# A nanobody against a strand surface of a Rhizobium DUF1120 protein

The surface covered by the nanobody was formed almost entirely by beta strands of the target, a DUF1120 domain-containing protein from Rhizobium. It mixed hydrophobic side chains and glycines with polar and charged groups. The structures and binding effects reported here came from prediction rather than measurement.

Target sequence: MSKALLTASLLISLMATYQTLASEASFLNAMQGSYVGRGIVRLRTNLEPIKVKCRFRSSATASSLSLSGSCAGLVVISKKISADIRLAGTRYKGTYLGAGTGPAALSGKRLGNAIAFSVRWAKNVNGDRDATLTVEKVGAAGLTLKTTDRDPKTGKLVITSEIVMTRR

Starting nanobody: QVQLVESGGGLVQAEGSLRLSCLVSGDVVDLNTAGWYRQAPGKQREFVARIGISGYALYADSVRGRFTISKDNSKKTLYLQMGSLQPEDTAVYYCRLETVRDYWGQGTQVTVSS

The two are predicted to dock like this:
Amino acid sequence: MSKALLTASLLISLMATYQTLASEASFLNAMQGSYVGRGIVRLRTNLEPIKVKCRFRSSATASSLSLSGSCAGLVVISKKISADIRLAGTRYKGTYLGAGTGPAALSGKRLGNAIAFSVRWAKNVNGDRDATLTVEKVGAAGLTLKTTDRDPKTGKLVITSEIVMTRR
Amino acid sequence: QVQLVESGGGLVQAEGSLRLSCLVSGDVVDLNTAGWYRQAPGKQREFVARIGISGYALYADSVRGRFTISKDNSKKTLYLQMGSLQPEDTAVYYCRLETVRDYWGQGTQVTVSS
Repeated sequence: MSKALLTASLLISLMATYQTLASEASFLNAMQGSYVGRGIVRLRTNLEPIKVKCRFRSSATASSLSLSGSCAGLVVISKKISADIRLAGTRYKGTYLGAGTGPAALSGKRLGNAIAFSVRWAKNVNGDRDATLTVEKVGAAGLTLKTTDRDPKTGKLVITSEIVMTRR
Repeated sequence: QVQLVESGGGLVQAEGSLRLSCLVSGDVVDLNTAGWYRQAPGKQREFVARIGISGYALYADSVRGRFTISKDNSKKTLYLQMGSLQPEDTAVYYCRLETVRDYWGQGTQVTVSS
């Protein structure tokens, strides 16, 4: 193998890595800003949803996104929710606070206009420590957070929260 | 087993109106989050409107104030009322239903002549 072939392969690999990082940076930066929204929350998979109004703020770097805010409903006084997400190689990792059980671990991947996370709660929630979180960019100014969990009695997947937001 | 069928497309003059419908059939109890997307020839599919479980709606800037999304759970139907139509609105319009899974319709053509 000539030195020229090895050099060209390294340059191609570096350019592909750079384009991947720039693509993810653009994606993360497109989600920063201040958001207002409405949604639903189920306190358990077998309970009726509670309508909520939410306000969130996000900030981004080339490799991270930090979301924080609060949601309020008629029965529930405002609760704080946060997610700190970072790109680690080709995967996203992070921490989610919002279930009242302490920090949850996030691990996920980019899927189109969304990041799909596996969630590992600090304690059992709805019968185990597992759930999903999706963070989706919707058009130029929309953002949606959605969680799903499995009902321990029926085994069915249930949407346990969904917050639809628009940037102000 | 879930199927989405769009209807209501067609040819309309500029400044005209159309109402698109998306009938959801199969094993679905409630319409959850649902939306409309469109794809013009040679372009990527783009977001148009989305209505969440709560009934809160989002719109693309290009259609805000002209289009209205709504849903009727009893009829299992999603609607898009399109007003003040312009040639730039010409596209195939797709409905999307978001349960724990994503479902898409086959699309309906909207053509706006000047």

Residues were numbered sequentially along each chain, not by an antibody scheme. The binder's CDR2 loop spanned target residues Gly37 to Ile40, Val138, and Val164 to Thr166. CDR1 met target Glu162, while CDR3 reached target Glu136, Lys146 and Leu157. Each round mutated the working design, meaning the best so far, and was judged against it.

## CDR2 and its flanking loops

Round 1 put phenylalanine in place of Leu58 in CDR2 and proline in place of Arg96 in CDR3. The leucine had rested against target Val138, Val164, Met165 and Thr166, and the arginine had formed a salt bridge with target Glu136. The predicted effect was much weaker binding, and the starting design stayed. Phe58 touched target Val138, Gly142 and Thr166, Pro96 made no lasting contact, and the binder shifted, with CDR3 losing target Lys146 and Leu157. Lost charge, proline's backbone constraint or the bulkier ring could each have contributed.

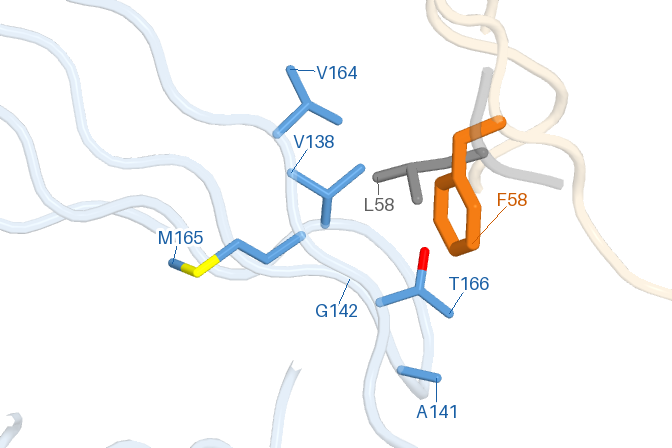
Phenylalanine (orange) in place of binder Leu58 (gray), with target residues including Val138, Gly142, Val164 and Thr166 (blue). The close-ups each come from a single predicted structure, whose polar contacts are dashed; the description keeps to bonds found in a majority of the models.

Round 2 put phenylalanine in place of Tyr56, a CDR2 residue lying against target Gly37, Arg38 and Val164. The variant was a keeper, predicted to bind better, and became the working design. Phe56 retained those contacts and added target Met165 and Thr166, while binder Ser54 gained target Arg38. Removing the hydroxyl probably let the ring settle across the strands without burying a polar group.

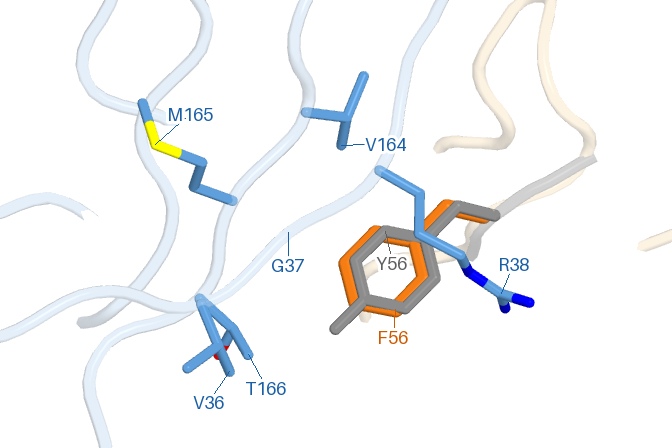
Phenylalanine in place of binder Tyr56, with target Val36 to Arg38 and Val164 to Thr166.

Round 3 combined glycine in place of Asn32 in CDR1 with isoleucine in place of Ala57 in CDR2. The asparagine had grazed target Ile159, and the alanine had no stable target contact. Predicted binding surpassed that of the working design, and both mutations were carried forward. Neither new residue engaged the target steadily, and binder Arg50 lost its hydrogen bond to target Thr144. The contacts did not explain the gain, and neither mutation could be credited alone.

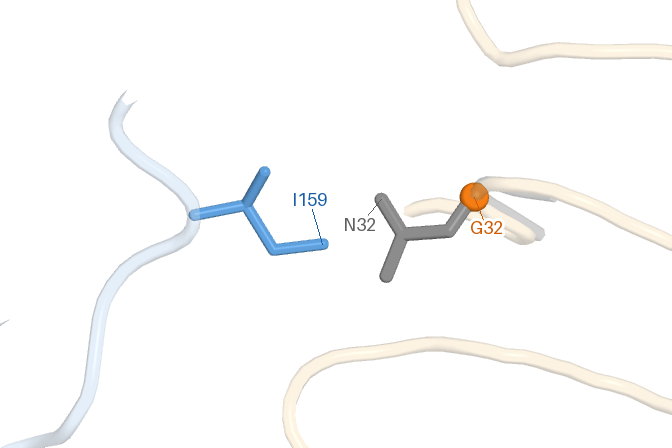
Glycine in place of binder Asn32, with target Ile159.

Round 4 put leucine in place of Ile53, which had contacted target Ile40, Ile159 and Glu162 from CDR2 and made a backbone hydrogen bond to the glutamate. Binding was expected to be neither stronger nor weaker, so isoleucine stayed. Leu53 reproduced these interactions, although binder Phe56 lost target Thr166. The site apparently accepted either branched hydrophobic shape.

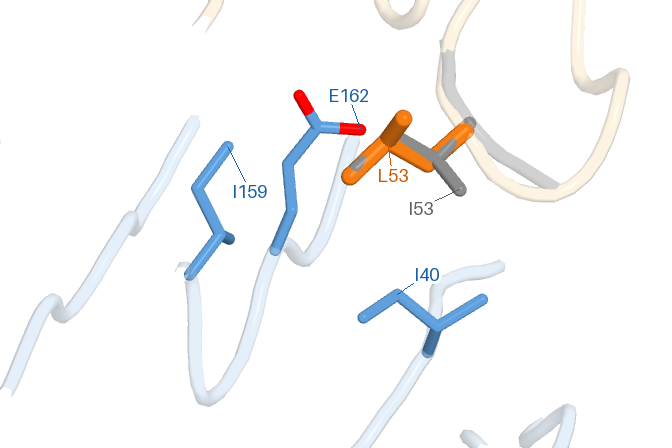
Leucine in place of binder Ile53, with target Ile40, Ile159 and Glu162.

## CDR3, CDR1 and the target's glutamates

Round 5 put glycine in place of Arg96, the CDR3 partner of target Glu136. The variant was dropped, as it was predicted to bind far worse. Gly96 had no steady hold on the target, and the contacts of binder Arg50 and Leu58 rearranged. This single mutation showed that the model depended on Arg96, probably for its salt bridge, although glycine may also have loosened the loop.

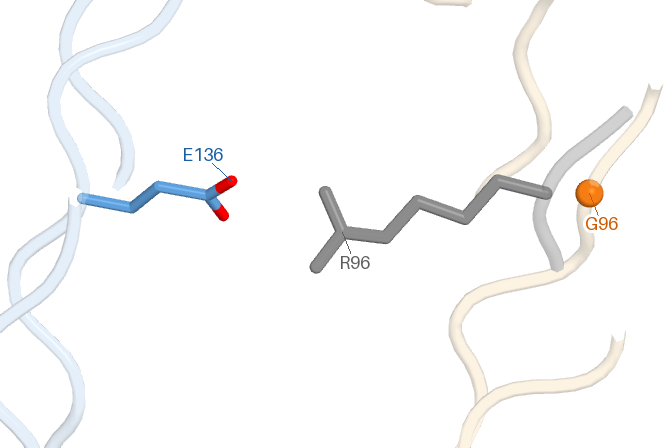
Glycine in place of binder Arg96, with target Glu136.

Round 6 put methionine in place of Ala34, a CDR1 residue without a regular target partner. Computed binding resembled that of the working design, and alanine remained. Met34 found no partner either, while binder Arg50 regained its hydrogen bond to target Thr144 and binder Thr33 lost its packing against target Glu162. The longer side chain seemingly added nothing to the interface.

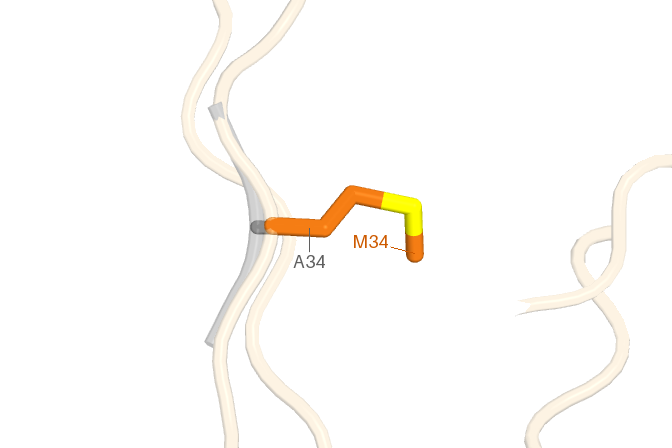
Methionine in place of binder Ala34, with no target residue near enough to draw.

Round 7 put serine in place of Thr33, which had both hydrogen-bonded to and pressed against target Glu162 from CDR1. The predicted effect was stronger binding, and the mutation joined the working design. Ser33 kept only the hydrogen bond, while binder Arg50 left target Val138 and gained a salt bridge to Glu162. Removing threonine's methyl group may have made room for that pairing.

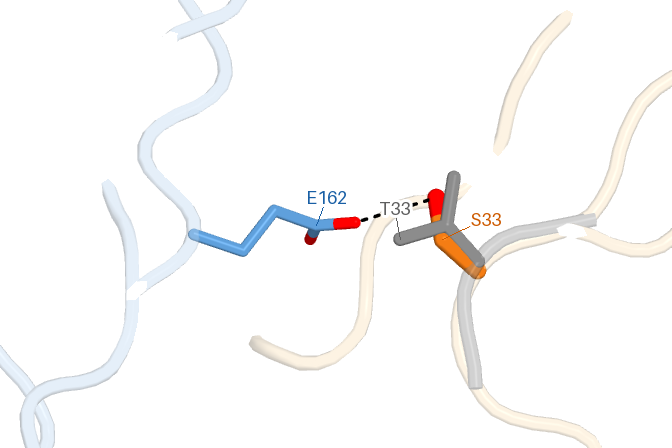
Serine in place of binder Thr33, with target Glu162.

## Around the CDR2 turn

Round 8 paired glutamate in place of Gly52 with tyrosine in place of Arg96. The CDR2 glycine had lightly touched target Glu162 and Val164, and the arginine had bridged to target Glu136. The variant was dropped, with far worse predicted binding. It could not be placed reliably on the target, so its contacts were unknown. Crowding an acid beside Glu162 and removing the salt bridge were both plausible causes.

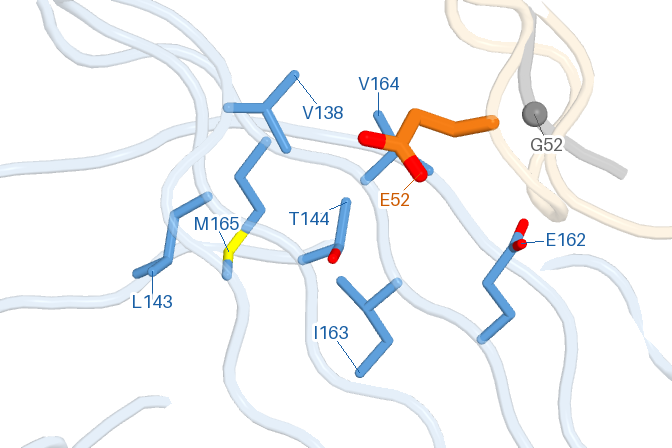
Glutamate in place of binder Gly52, overlaid on the earlier design's pose, with target residues including Thr144, Glu162 and Val164.

Round 9 put arginine in place of Ser54 and tryptophan in place of Leu58, both in CDR2. The serine had lain against target Arg38 and Gly39, and the leucine against target Val138, Val164 and Thr166. Modelled binding trailed far behind that of the working design, and neither mutation was kept. No dependable binding arrangement emerged. The arginine may have been repelled by target Arg38, or the tryptophan may have been too large for the leucine's site.

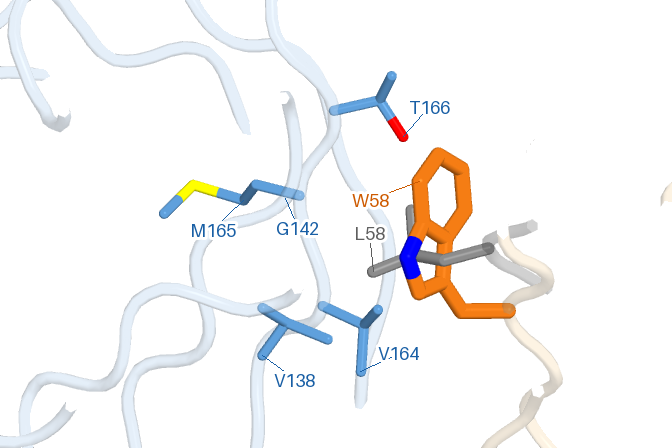
Tryptophan in place of binder Leu58, with target Val138, Gly142 and Val164 to Thr166.

Round 10 put asparagine in place of Gly55, which had only brushed target Arg38 from CDR2. Binding was expected to be essentially unchanged, and glycine stayed. Asn55 made no persistent target contact, though binder Glu98 came to rest against target Lys146. The position appeared to have room for a side chain but no partner for this one.

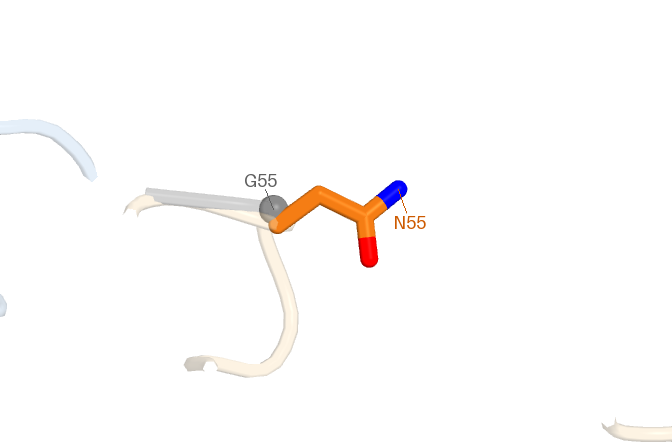
Asparagine in place of binder Gly55, with no target residue within drawing range.

## The charged patch at Glu136, Lys146 and Glu162 of the target

Round 11 put arginine in place of Ser33, the CDR1 residue hydrogen-bonded to target Glu162. The variant was predicted to bind far worse and was dropped. Its position on the target was uncertain, leaving no contacts to interpret. Although its charge complemented the glutamate, arginine was probably too large, consistent with the predicted advantage of serine over threonine.

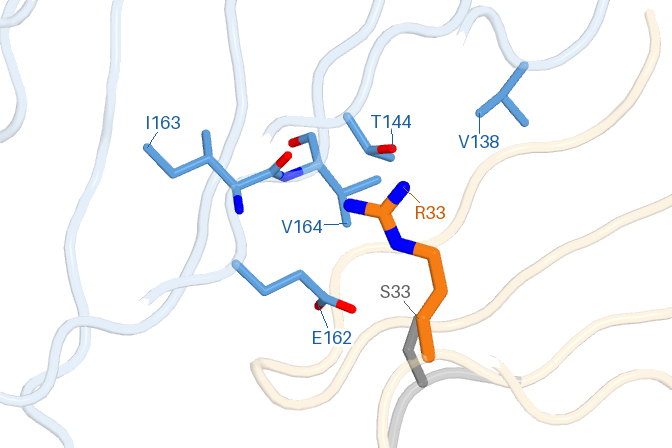
Arginine in place of binder Ser33, overlaid on the earlier design's pose, with target residues including Val138, Thr144 and Glu162.

Round 12 put tryptophan in place of Glu98, whose negative charge in CDR3 had sat close to that of target Glu136. Predicted binding resembled that of the working design, which was retained. Trp98 hydrogen-bonded to Glu136. Since trading an apparent repulsion for a hydrogen bond brought no gain, the original charge had perhaps cost little.

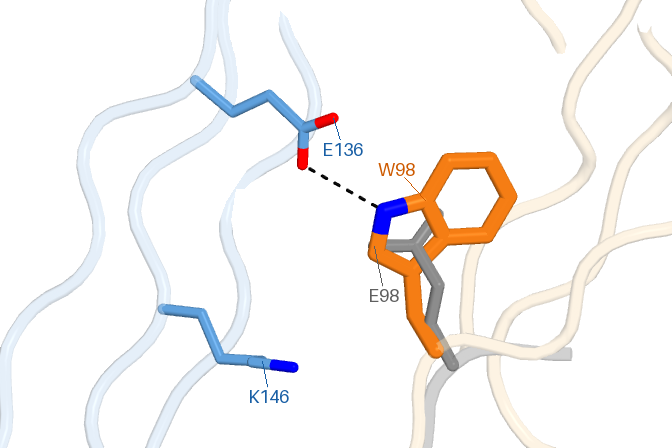
Tryptophan in place of binder Glu98, with target Glu136 and Lys146.

Round 13 combined alanine in place of Ser54, which had touched target Arg38 and Gly39, with aspartate in place of Arg96, the partner of target Glu136. The computed effect was much weaker binding, and both were discarded. Ala54 kept only Gly39, and Asp96 made no stable contact. Binder Arg50 lost target Thr144 and Glu162, binder Thr99 lost its backbone hydrogen bond to target Lys146, and binder Glu98 approached the like-charged Glu162. The charge reversal was a likely cause given round 5, though the alanine may have contributed.

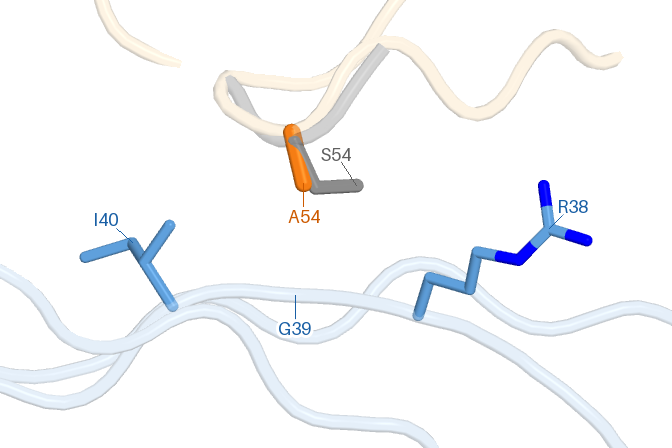
Alanine in place of binder Ser54, with target Arg38, Gly39 and Ile40.

Round 14 put tyrosine in place of Arg50, the CDR2 residue that had formed salt bridges with target Glu136 and Glu162 and touched Thr144. The variant brought no predicted gain or loss, so arginine stayed. Tyr50 lay against target Val138, Thr144 and Val164. Aromatic packing apparently compensated for the lost salt bridges.

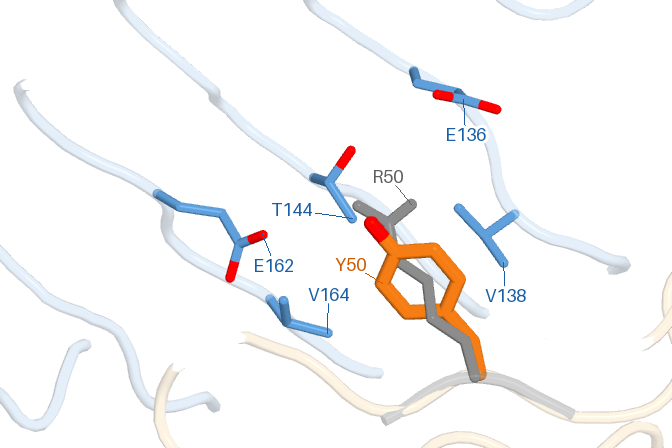
Tyrosine in place of binder Arg50, with target Glu136, Val138, Thr144, Glu162 and Val164.

Round 15 put lysine in place of Glu98, the CDR3 acid near target Glu136. Modelled binding resembled that of the working design, and the mutation was not adopted. Lys98 formed a salt bridge with Glu136 but sat near the positive target Lys146, and binder Arg50 lost target Thr144. Between opposite target charges, either sign may have met offsetting attraction and repulsion.

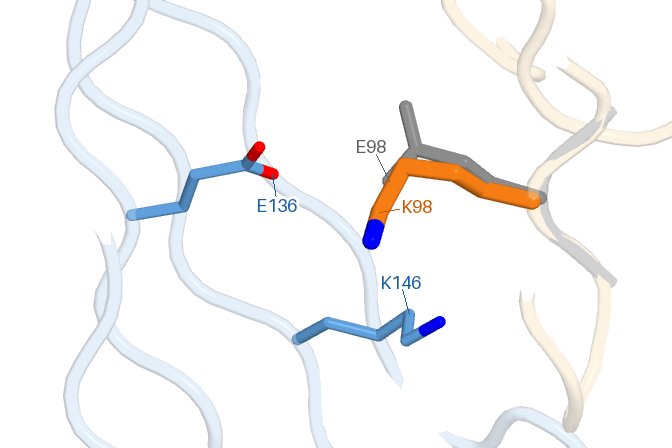
Lysine in place of binder Glu98, with target Glu136 and Lys146.

## Hydrophobic contacts of CDR2 and CDR3

Round 16 put glutamine in place of Phe56 and tyrosine in place of Val100. The CDR2 ring had covered target Gly37, Arg38 and Val164 to Thr166, and the CDR3 valine had touched target Leu157 and Val158. Binding was predicted to weaken, and neither mutation was kept. Gln56 retained only Val164, and Tyr100 only Leu157. Binder Arg50, Ser54 and Leu58 lost target Glu136, Arg38 and Thr166, respectively. Losing the flat ring at position 56 plausibly loosened CDR2, but the tyrosine's share could not be separated.

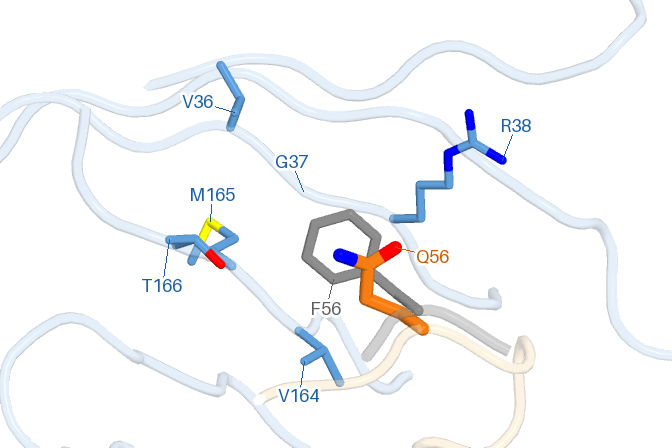
Glutamine in place of binder Phe56, with target Val36 to Arg38 and Val164 to Thr166.

## The interface as a whole

The best design was that of round 7, with glycine in place of Asn32, serine in place of Thr33, phenylalanine in place of Tyr56 and isoleucine in place of Ala57. It was predicted to bind far better than the start, and its interface was modelled with confidence.

Final nanobody: QVQLVESGGGLVQAEGSLRLSCLVSGDVVDLGSAGWYRQAPGKQREFVARIGISGFILYADSVRGRFTISKDNSKKTLYLQMGSLQPEDTAVYYCRLETVRDYWGQGTQVTVSS

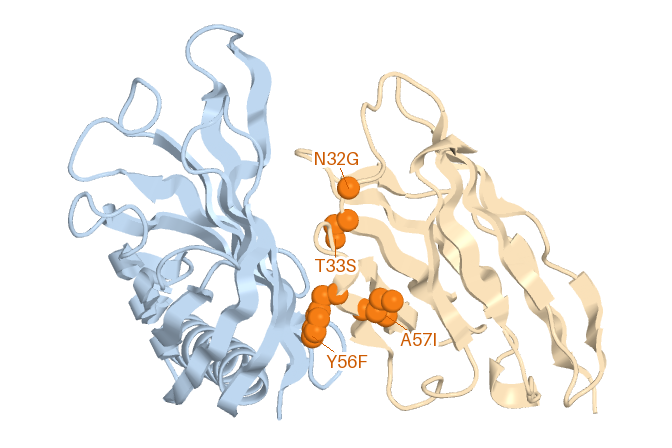
The final complex, with the target in pale blue, the binder in pale orange and side chains differing from the start as orange spheres.

The predictions favored a binder with arginine at position 96 to pair with target Glu136, a small hydrogen-bonding residue at 33 beside target Glu162, and a nonpolar aromatic ring at 56 across target Gly37 and Val164. Branched hydrophobic residues at 53, 58 and 100 supplied further packing, with isoleucine and leucine comparable at 53. Position 50 accepted either arginine's charge pairing or tyrosine's packing, and Gly32 and Ile57 helped as a pair for unexplained reasons. The mutations tried at 34, 55 and 98 offered no advantage.

The predictions most clearly disfavored removing binder Arg96 or putting a large residue such as arginine at 33. Aromatics at 58, glutamate at 52, arginine or alanine at 54, glutamine at 56 and tyrosine at 100 also warranted caution, although each appeared only alongside another mutation.